# Side-chain replacements in a minibinder against a DUF3122 protein

The target is a DUF3122 domain-containing protein from Cyanophyceae.

Target sequence: MSLLLGSSPALAADSWSLSDGAGHRLAAKVFEQPFPEYPSGLRLRLNAVDGQTRLDHTLQLVLTDSLGQEWSLPNRSEELVQRGEAAVPAGSAQFDLDALMPRPSEALPLHLTVPTTAGAFGFDLTPEQAMTLHAMGSVPRPGTDPQA

Starting binder sequence: DEVSLEEFIEMFERFVLEYAIRYGDQEFFDIIVPANKDFVRQTYRLNKRKGMSREEIEEYLRKFVLEIWREYMERKRRRQQ

Computed backbone of the complex, before any changes:
Amino acid sequence: MSLLLGSSPALAADSWSLSDGAGHRLAAKVFEQPFPEYPSGLRLRLNAVDGQTRLDHTLQLVLTDSLGQEWSLPNRSEELVQRGEAAVPAGSAQFDLDALMPRPSEALPLHLTVPTTAGAFGFDLTPEQAMTLHAMGSVPRPGTDPQA
Amino acid sequence: DEVSLEEFIEMFERFVLEYAIRYGDQEFFDIIVPANKDFVRQTYRLNKRKGMSREEIEEYLRKFVLEIWREYMERKRRRQQ
């Protein structure tokens, strides 16, 4: 029996796994902000899945590559809750992925520095994750017709 | 004729060295090989899963190293401004 697995574009709906060597584990999702009351564009959402990590809701997320390029992604964790609703969950944070410009090379290792209430935690991205960030930045919006 | 992990890493290092020699830039080799070795090991798994031939792997690695060289040169140019 043969099944096609793991080739679906629905991979954008699945979480990436991020793990350091110290027991910290996060799920990360890339998606386009669907609500008109917030600025449009891509977001990176992080959810702690280790039961202990508490994410910071104000500090920037930092990516670096092996040649010293640094990107700082603004925190957008206020978007996780409606105004006047419960506080942002401690295990979740969200960042502006449109700020990842120029897009990182798919050929260079990427290191993610995540702000937490216990300090910054670092995660090395896999080649597949680096390729996704290289390819998914500045995705043209549907219905946009270039002049030609 | 399957490419082993050791052969894959050796090809990567050789292609990096080719740029370092061609352009007289030993710093390129000295920075790139240590900084990217673990990432290259992980990339081997991706290439093996795709069932790539030796020739396809060599072509892939040549493009891979070319992209690194281009990034290196652009960063070097910006530092000199």

All structures and outcomes described here are computed predictions, not laboratory measurements.

## Round 1: N36F, F39H, R78P

On binder helix 2, Asn36 touches target Pro109, and Phe39 nestles among target Ala107, Leu108, Pro109, Pro127 and Ala130. Arg78, on binder helix 3, hydrogen-bonds to target Gln69.

The replacements are predicted to destabilize the complex greatly, and no reliable binding mode emerges. A polar histidine on a nonpolar patch and a proline in a helix are both plausible causes.

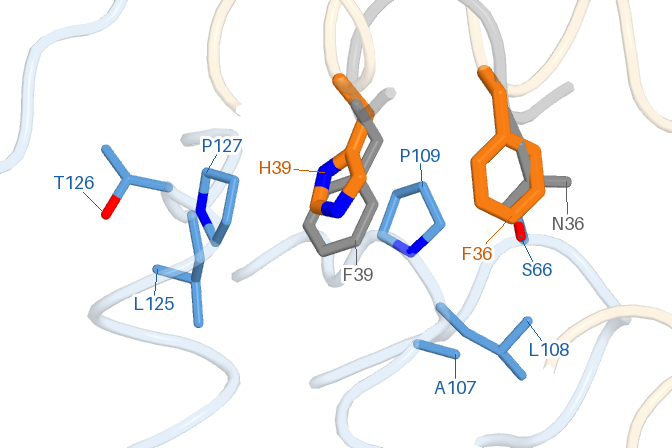
F39H and N36F near target Ala107 to Pro109 and Pro127, with old side chains gray, new ones orange and target residues blue. The close-ups each come from a single predicted structure, whose polar contacts are dashed; some don't hold up in repeat predictions, and the text doesn't count them.

## Round 2: F39I, R45L, F64V

In the starting binder, Phe39 covers that nonpolar patch, Arg45 on helix 2 has no lasting target contact, and Phe64 on helix 3 rests on target Ala107.

Predicted binding is sharply reduced, and the binder's placement becomes uncertain. Trading both aromatic rings for smaller branched groups may leave the surface around target Ala107 poorly covered.

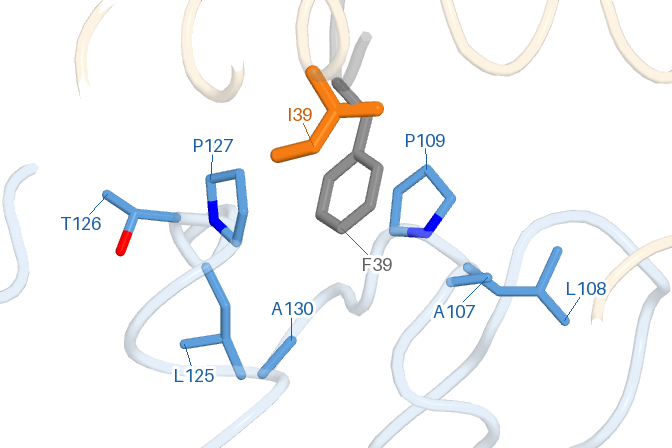
F39I beside target Ala107 to Pro109, Pro127 and Ala130.

## Round 3: F39V, R49L, F64M

Binder Phe39 and Phe64 both touch target Ala107, while Arg49 on helix 2 forms a salt bridge with target Glu128.

This variant is expected to be a much weaker binder. Its contacts cannot be assigned. Valine is probably too small for the patch, and leucine cannot form the salt bridge, but their effects are not separated.

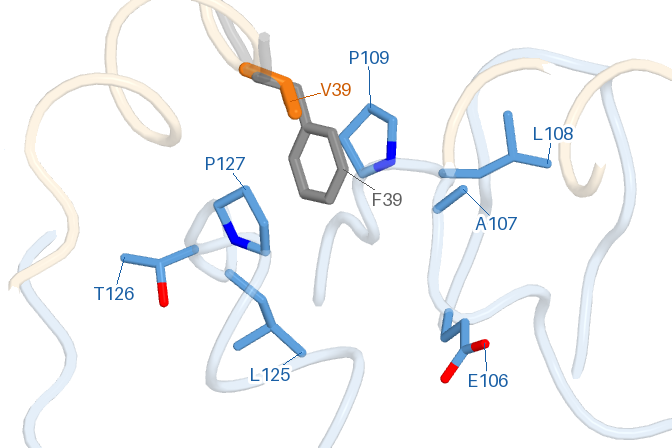
F39V beside target Glu106 to Pro109 and Leu125 to Pro127.

## Round 4: R75D

Arg75, on binder helix 3, forms a salt bridge with target Asp65 and lies against target Leu67 and Gln69.

This replacement alone is predicted to destabilize the complex severely, leaving no dependable pose. A short acid probably repels target Asp65 and loses the packing that arginine's long chain supplies. The starting design remains the running best.

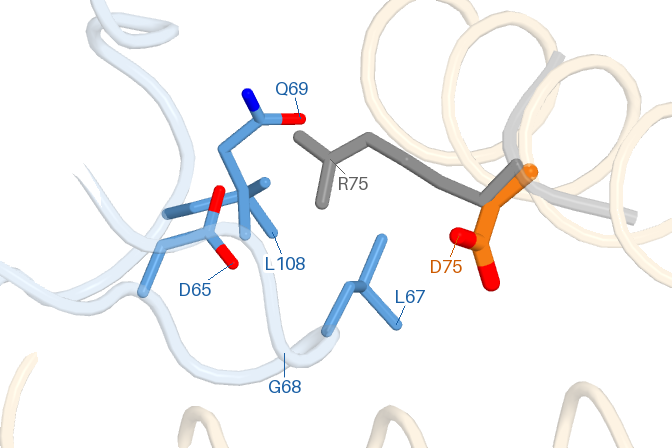
R75D laid onto the earlier pose, near target Asp65, Leu67 and Gln69.

## Round 5: E71Q

Glu71, on binder helix 3, sits against target Ser105 and Leu108.

Predicted binding is improved, and E71Q enters the running best. Gln71 touches the same residues, so contacts alone do not explain the gain. A neutral but still polar amide may be better suited to a target loop that carries the acidic Glu106.

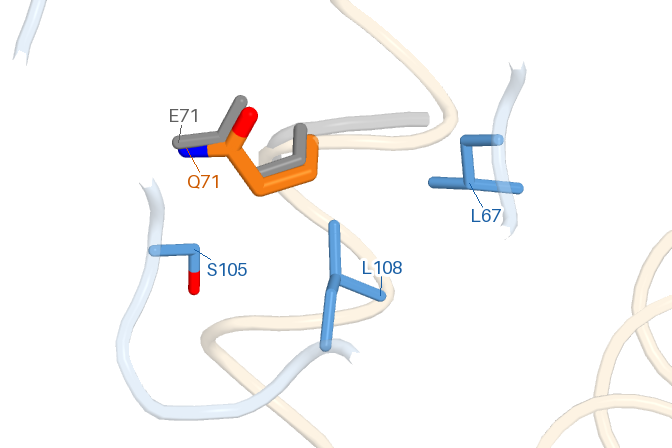
E71Q with target Leu67, Ser105 and Leu108.

## Round 6: F39I

Binder Phe39 bridges the target's Ala107 to Pro109 loop and the helix bearing Pro127 and Ala130.

The result is expected to be a far weaker binder, and it has no well-defined position on the target. With nothing else changed, the loss belongs to F39I. Isoleucine is also nonpolar, so the ring's reach and flat shape probably matter beyond hydrophobicity.

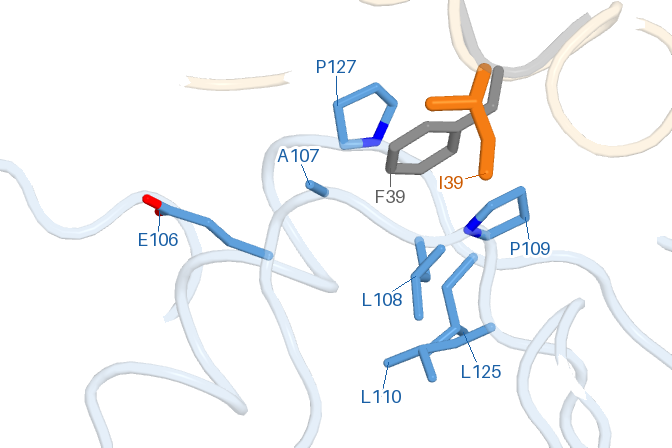
F39I laid onto the earlier pose, near target Glu106 to Leu110 and Pro127.

## Round 7: F39I, Q42Y, R75S

Phe39 and Gln42, both on binder helix 2, share target Pro127. Binder Arg75 pairs with target Asp65 and hydrogen-bonds to target Gln69.

Predicted binding is greatly reduced, with no trustworthy arrangement of the chains. F39I could account for this alone, and serine cannot keep the salt bridge, so little can be learned about Q42Y.

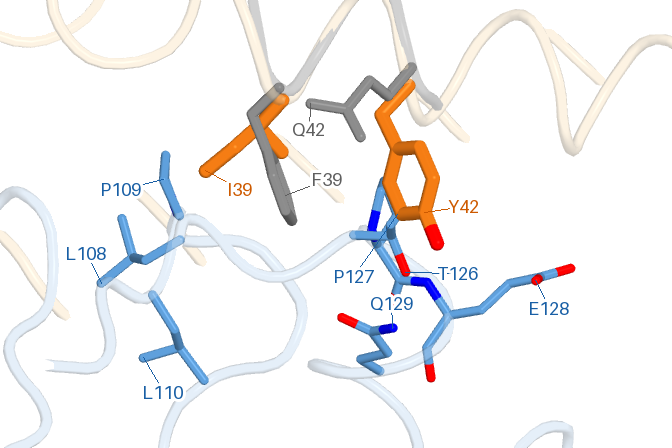
F39I and Q42Y laid onto the earlier pose, near target Leu108, Pro109, Pro127 and Glu128.

## Round 8: A35H, N36Y, E67W

On binder helix 2, Ala35 grazes target Ser66 and Pro109, while Asn36 hydrogen-bonds to the former and touches the latter. Glu67, on binder helix 3, hydrogen-bonds to target Ser105 and contacts target Ala107.

Together the replacements are predicted to destabilize the complex strongly. No clear binding mode is found. Each side chain grows, so crowding against the target's loops is a reasonable guess.

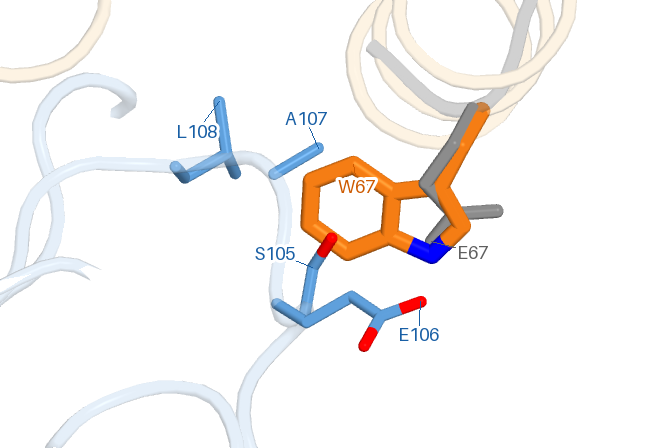
E67W laid onto the earlier pose, beside target Ser105 to Leu108.

## Round 9: L46R, I68V, R75W

Leu46 on binder helix 2 leans on target Glu128, and Ile68 on helix 3 meets target Ala107 and Leu108. Binder Arg75 holds target Asp65 and Gln69.

A much weaker binder is expected, and its pose is unresolved. Losing the charge at position 75 is a likely contributor, consistent with R75D, though the shorter Val68 may also loosen packing.

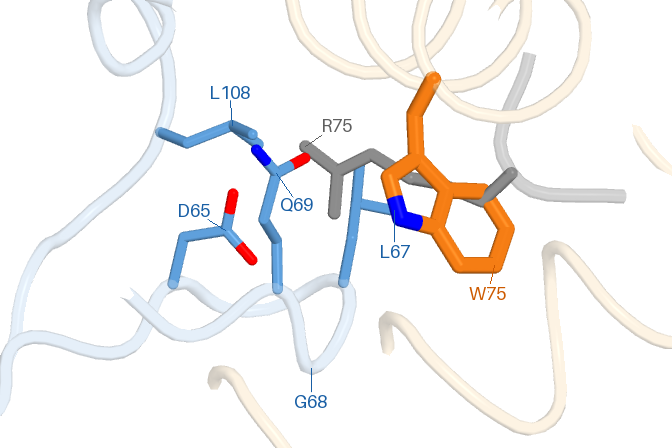
R75W near target Asp65, Leu67, Gln69 and Leu108.

## Round 10: F64M

The ring of binder Phe64 lies against target Ala107.

The replacement is predicted to stabilize the complex and joins E71Q in the running best. Met64 only brushes target Ala107, while binder Thr43 gains contact with target Pro127 and binder Glu67 stops packing against target Ser105. Flexible methionine may let the helices settle differently. The loss in round 3 therefore probably comes from F39V, R49L or both.

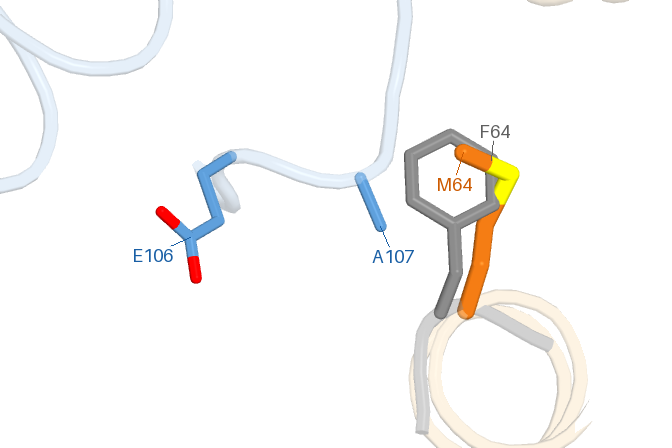
F64M beside target Glu106 and Ala107.

## Round 11: F39L, L46E, Q71L

Binder Phe39 fills the nonpolar patch, Leu46 touches target Glu128, and Gln71 contacts target Ser105 and Leu108.

Predicted binding is heavily reduced. Leu39 keeps target Ala107, Leu108 and Pro127 but misses Pro109 and Ala130. Glu46 only skims target Met131, and Leu71 makes glancing contacts. Binder Asn36 trades its earlier partners for a hydrogen bond to the target Ala107 backbone, and Thr43 leaves target Pro127. An underfilled patch and repulsion between Glu46 and target Glu128 may both contribute.

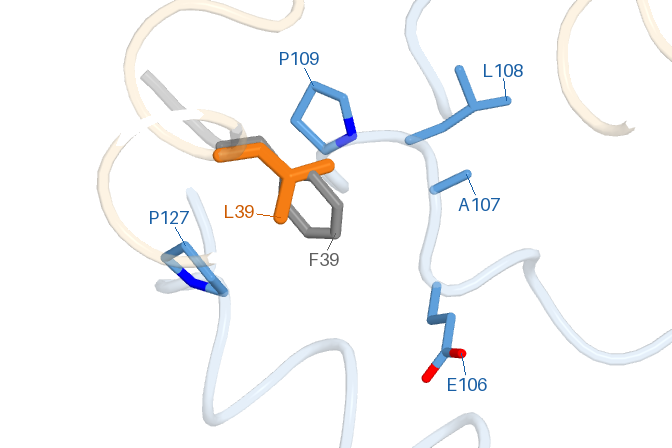
F39L near target Glu106 to Pro109 and Pro127, with the old binder laid onto the new pose.

## Round 12: A35L, N36Q, T43V

Binder Ala35 lightly touches target Ser66 and Pro109, Asn36 engages both, and Thr43 on helix 2 contacts target Pro127.

Predicted binding is essentially unchanged, so the running best stays. Leu35 reaches target Ser66, Gln36 adds a hydrogen bond to the target Ala107 backbone, and Val43 keeps target Pro127. Binder Met64 settles against target Ala107, but Phe39 loses target Ala130 and binder Tyr72 loses target Leu67. The gains and losses may cancel.

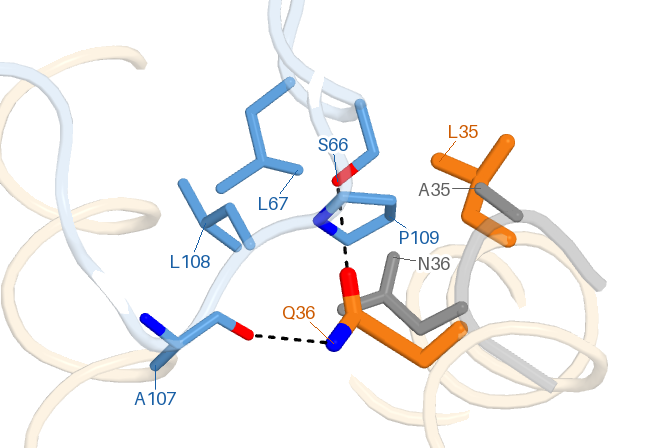
N36Q and A35L with target Ser66, Leu67 and Ala107 to Pro109.

## Round 13: A35T, N36S, D38E

Binder Ala35 and Asn36 again face target Ser66 and Pro109, with Asn36 hydrogen-bonded to the serine. Asp38, also on helix 2, has no regular target partner.

This variant is expected to be a stronger binder and becomes the running best. Thr35 and Ser36 make only faint contact, the hydrogen bond disappears, and Glu38 stays off the target. Binder Gln42 gains target Thr126 as Thr43 loses target Pro127. These contacts do not clearly explain the improvement, and no single replacement can be credited.

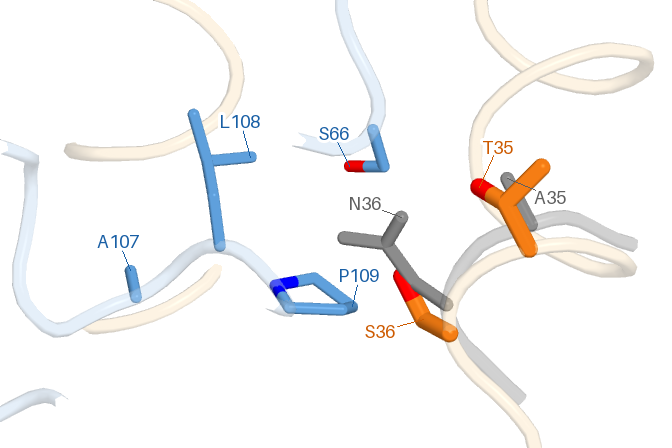
N36S and A35T near target Ser66 and Ala107 to Pro109.

## Round 14: F39M, Q42F, I68V

Binder Phe39 occupies the nonpolar patch, flanked by Gln42 on target Thr126 and Pro127 and by Ile68 on target Ala107 and Leu108.

The combination is predicted to destabilize the complex greatly. Met39 keeps the ring's partners and adds target Glu106, Phe42 meets target Pro127, Glu128 and Met131, and Val68 retains only target Leu108. The binder shifts, separating Leu46 and Arg49 from target Glu128 and breaking the hydrogen bond from Glu67 to target Ser105. The new packing apparently cannot repay those losses.

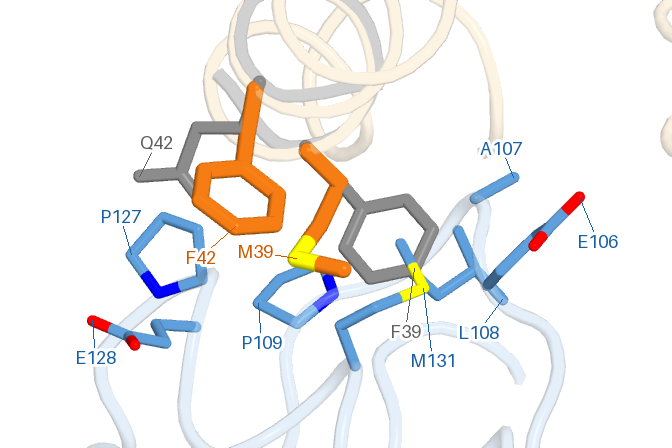
F39M and Q42F near target Glu106 to Pro109, Pro127, Glu128 and Met131, with the old binder laid onto the new pose.

## Round 15: I9L, L46M, N47L

Binder Leu46 rests on target Glu128. Neither Ile9 on helix 1 nor Asn47 on helix 2 consistently touches the target.

Predicted binding is improved, and all three replacements are carried forward. Met46 spans target Glu128 and Met131, while Leu9 and Leu47 remain outside the interface. Binder Glu67 loses its hydrogen bond to target Ser105, which suggests that bond is dispensable. Methionine's longer reach may help, though the leucines could also act through the binder's own fold.

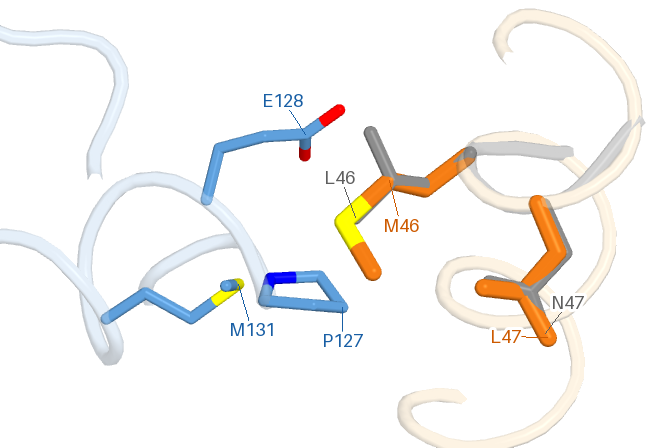
L46M and N47L with target Pro127, Glu128 and Met131, the old binder laid onto the new pose.

## Round 16: I32V

Ile32, on binder helix 2, makes marginal contact with target Leu67.

Predicted binding is about the same, and the running best keeps isoleucine. The shorter Val32 no longer holds any target contact, so this touch probably contributes little.

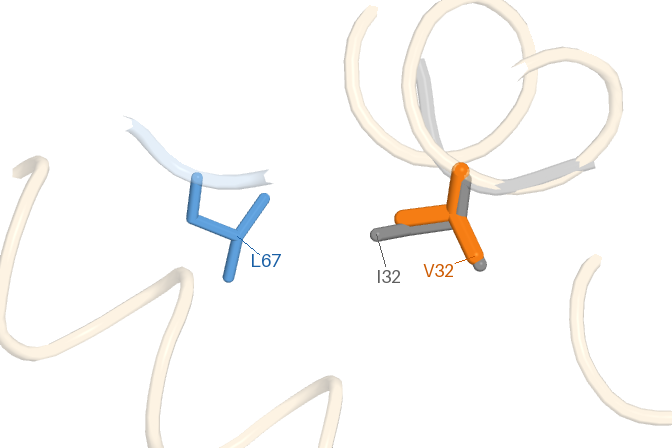
I32V beside target Leu67.

## Round 17: E67W, Q71I, R75M

Along binder helix 3, Glu67 touches target Ala107, Gln71 meets target Ser105 and Leu108, and Arg75 engages target Asp65, Leu67 and Gln69.

A far weaker binder is expected. Trp67 adds target Asp145 and Pro146, Ile71 lies on target Leu67 and Leu108, and Met75 keeps only target Leu67. Nonpolar contact probably cannot substitute for arginine's salt bridge and hydrogen bond, although R75M is not tested alone.

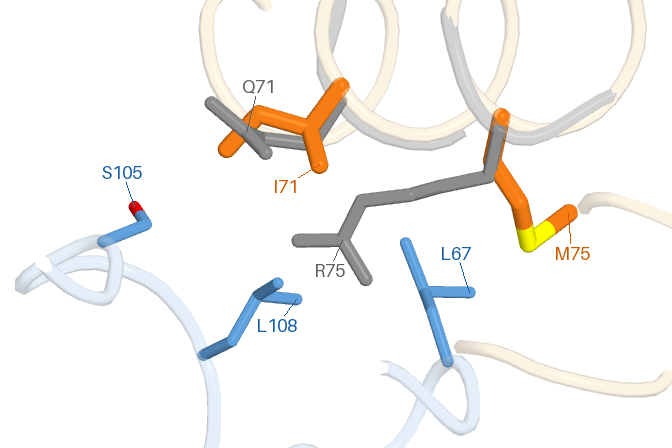
R75M and Q71I near target Leu67, Ser105 and Leu108, with the old binder laid onto the new pose.

## Combined replacements: I9L, A35T, N36S, D38E, L46M, N47L, F64M, E71Q

The overall best is the design from round 15, which is expected to be a much stronger binder than the start and has a confidently modelled interface.

Final binder sequence: DEVSLEEFLEMFERFVLEYAIRYGDQEFFDIIVPTSKEFVRQTYRMLKRKGMSREEIEEYLRKMVLEIWRQYMERKRRRQQ

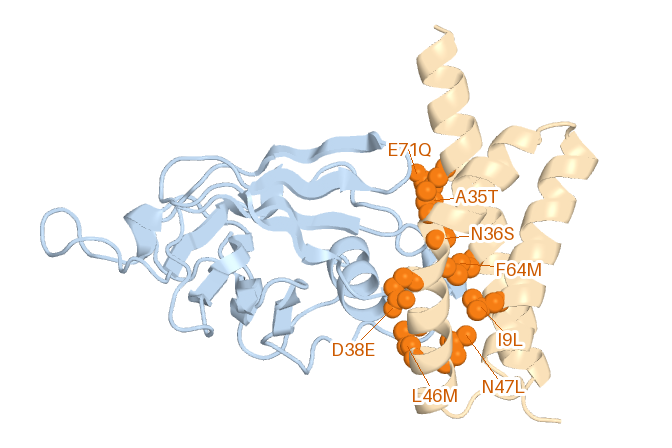
The whole final complex, with the target pale blue, the binder pale orange and side chains that differ from the start as orange spheres.

The predictions favor two anchors on the binder. Phe39 lays an aromatic ring across target Ala107, Leu108, Pro109, Pro127 and Ala130, and Arg75 extends a long, positive side chain to target Asp65 and Gln69. Every variant that replaces either has greatly reduced predicted binding, including the single replacements F39I and R75D.

Around these anchors, the predictions favor neutral, polar glutamine at binder position 71 and flexible methionine at 64. The best design also keeps nonpolar Ile68 on target Ala107 and Leu108, aromatic Tyr72 on target Leu67, Gln42 on target Pro127 and positive Arg49 paired with target Glu128, though none is tested alone. Binder Met46 and the small polar residues at 35 and 36 are supported only in combination.

The changes to avoid are a smaller aliphatic residue at binder position 39, loss of the positive charge at 75 and, less certainly, acids facing the target's acidic residues or large aromatics at 36, 42 and 67. Added contacts do not improve predicted binding when an anchor is given up.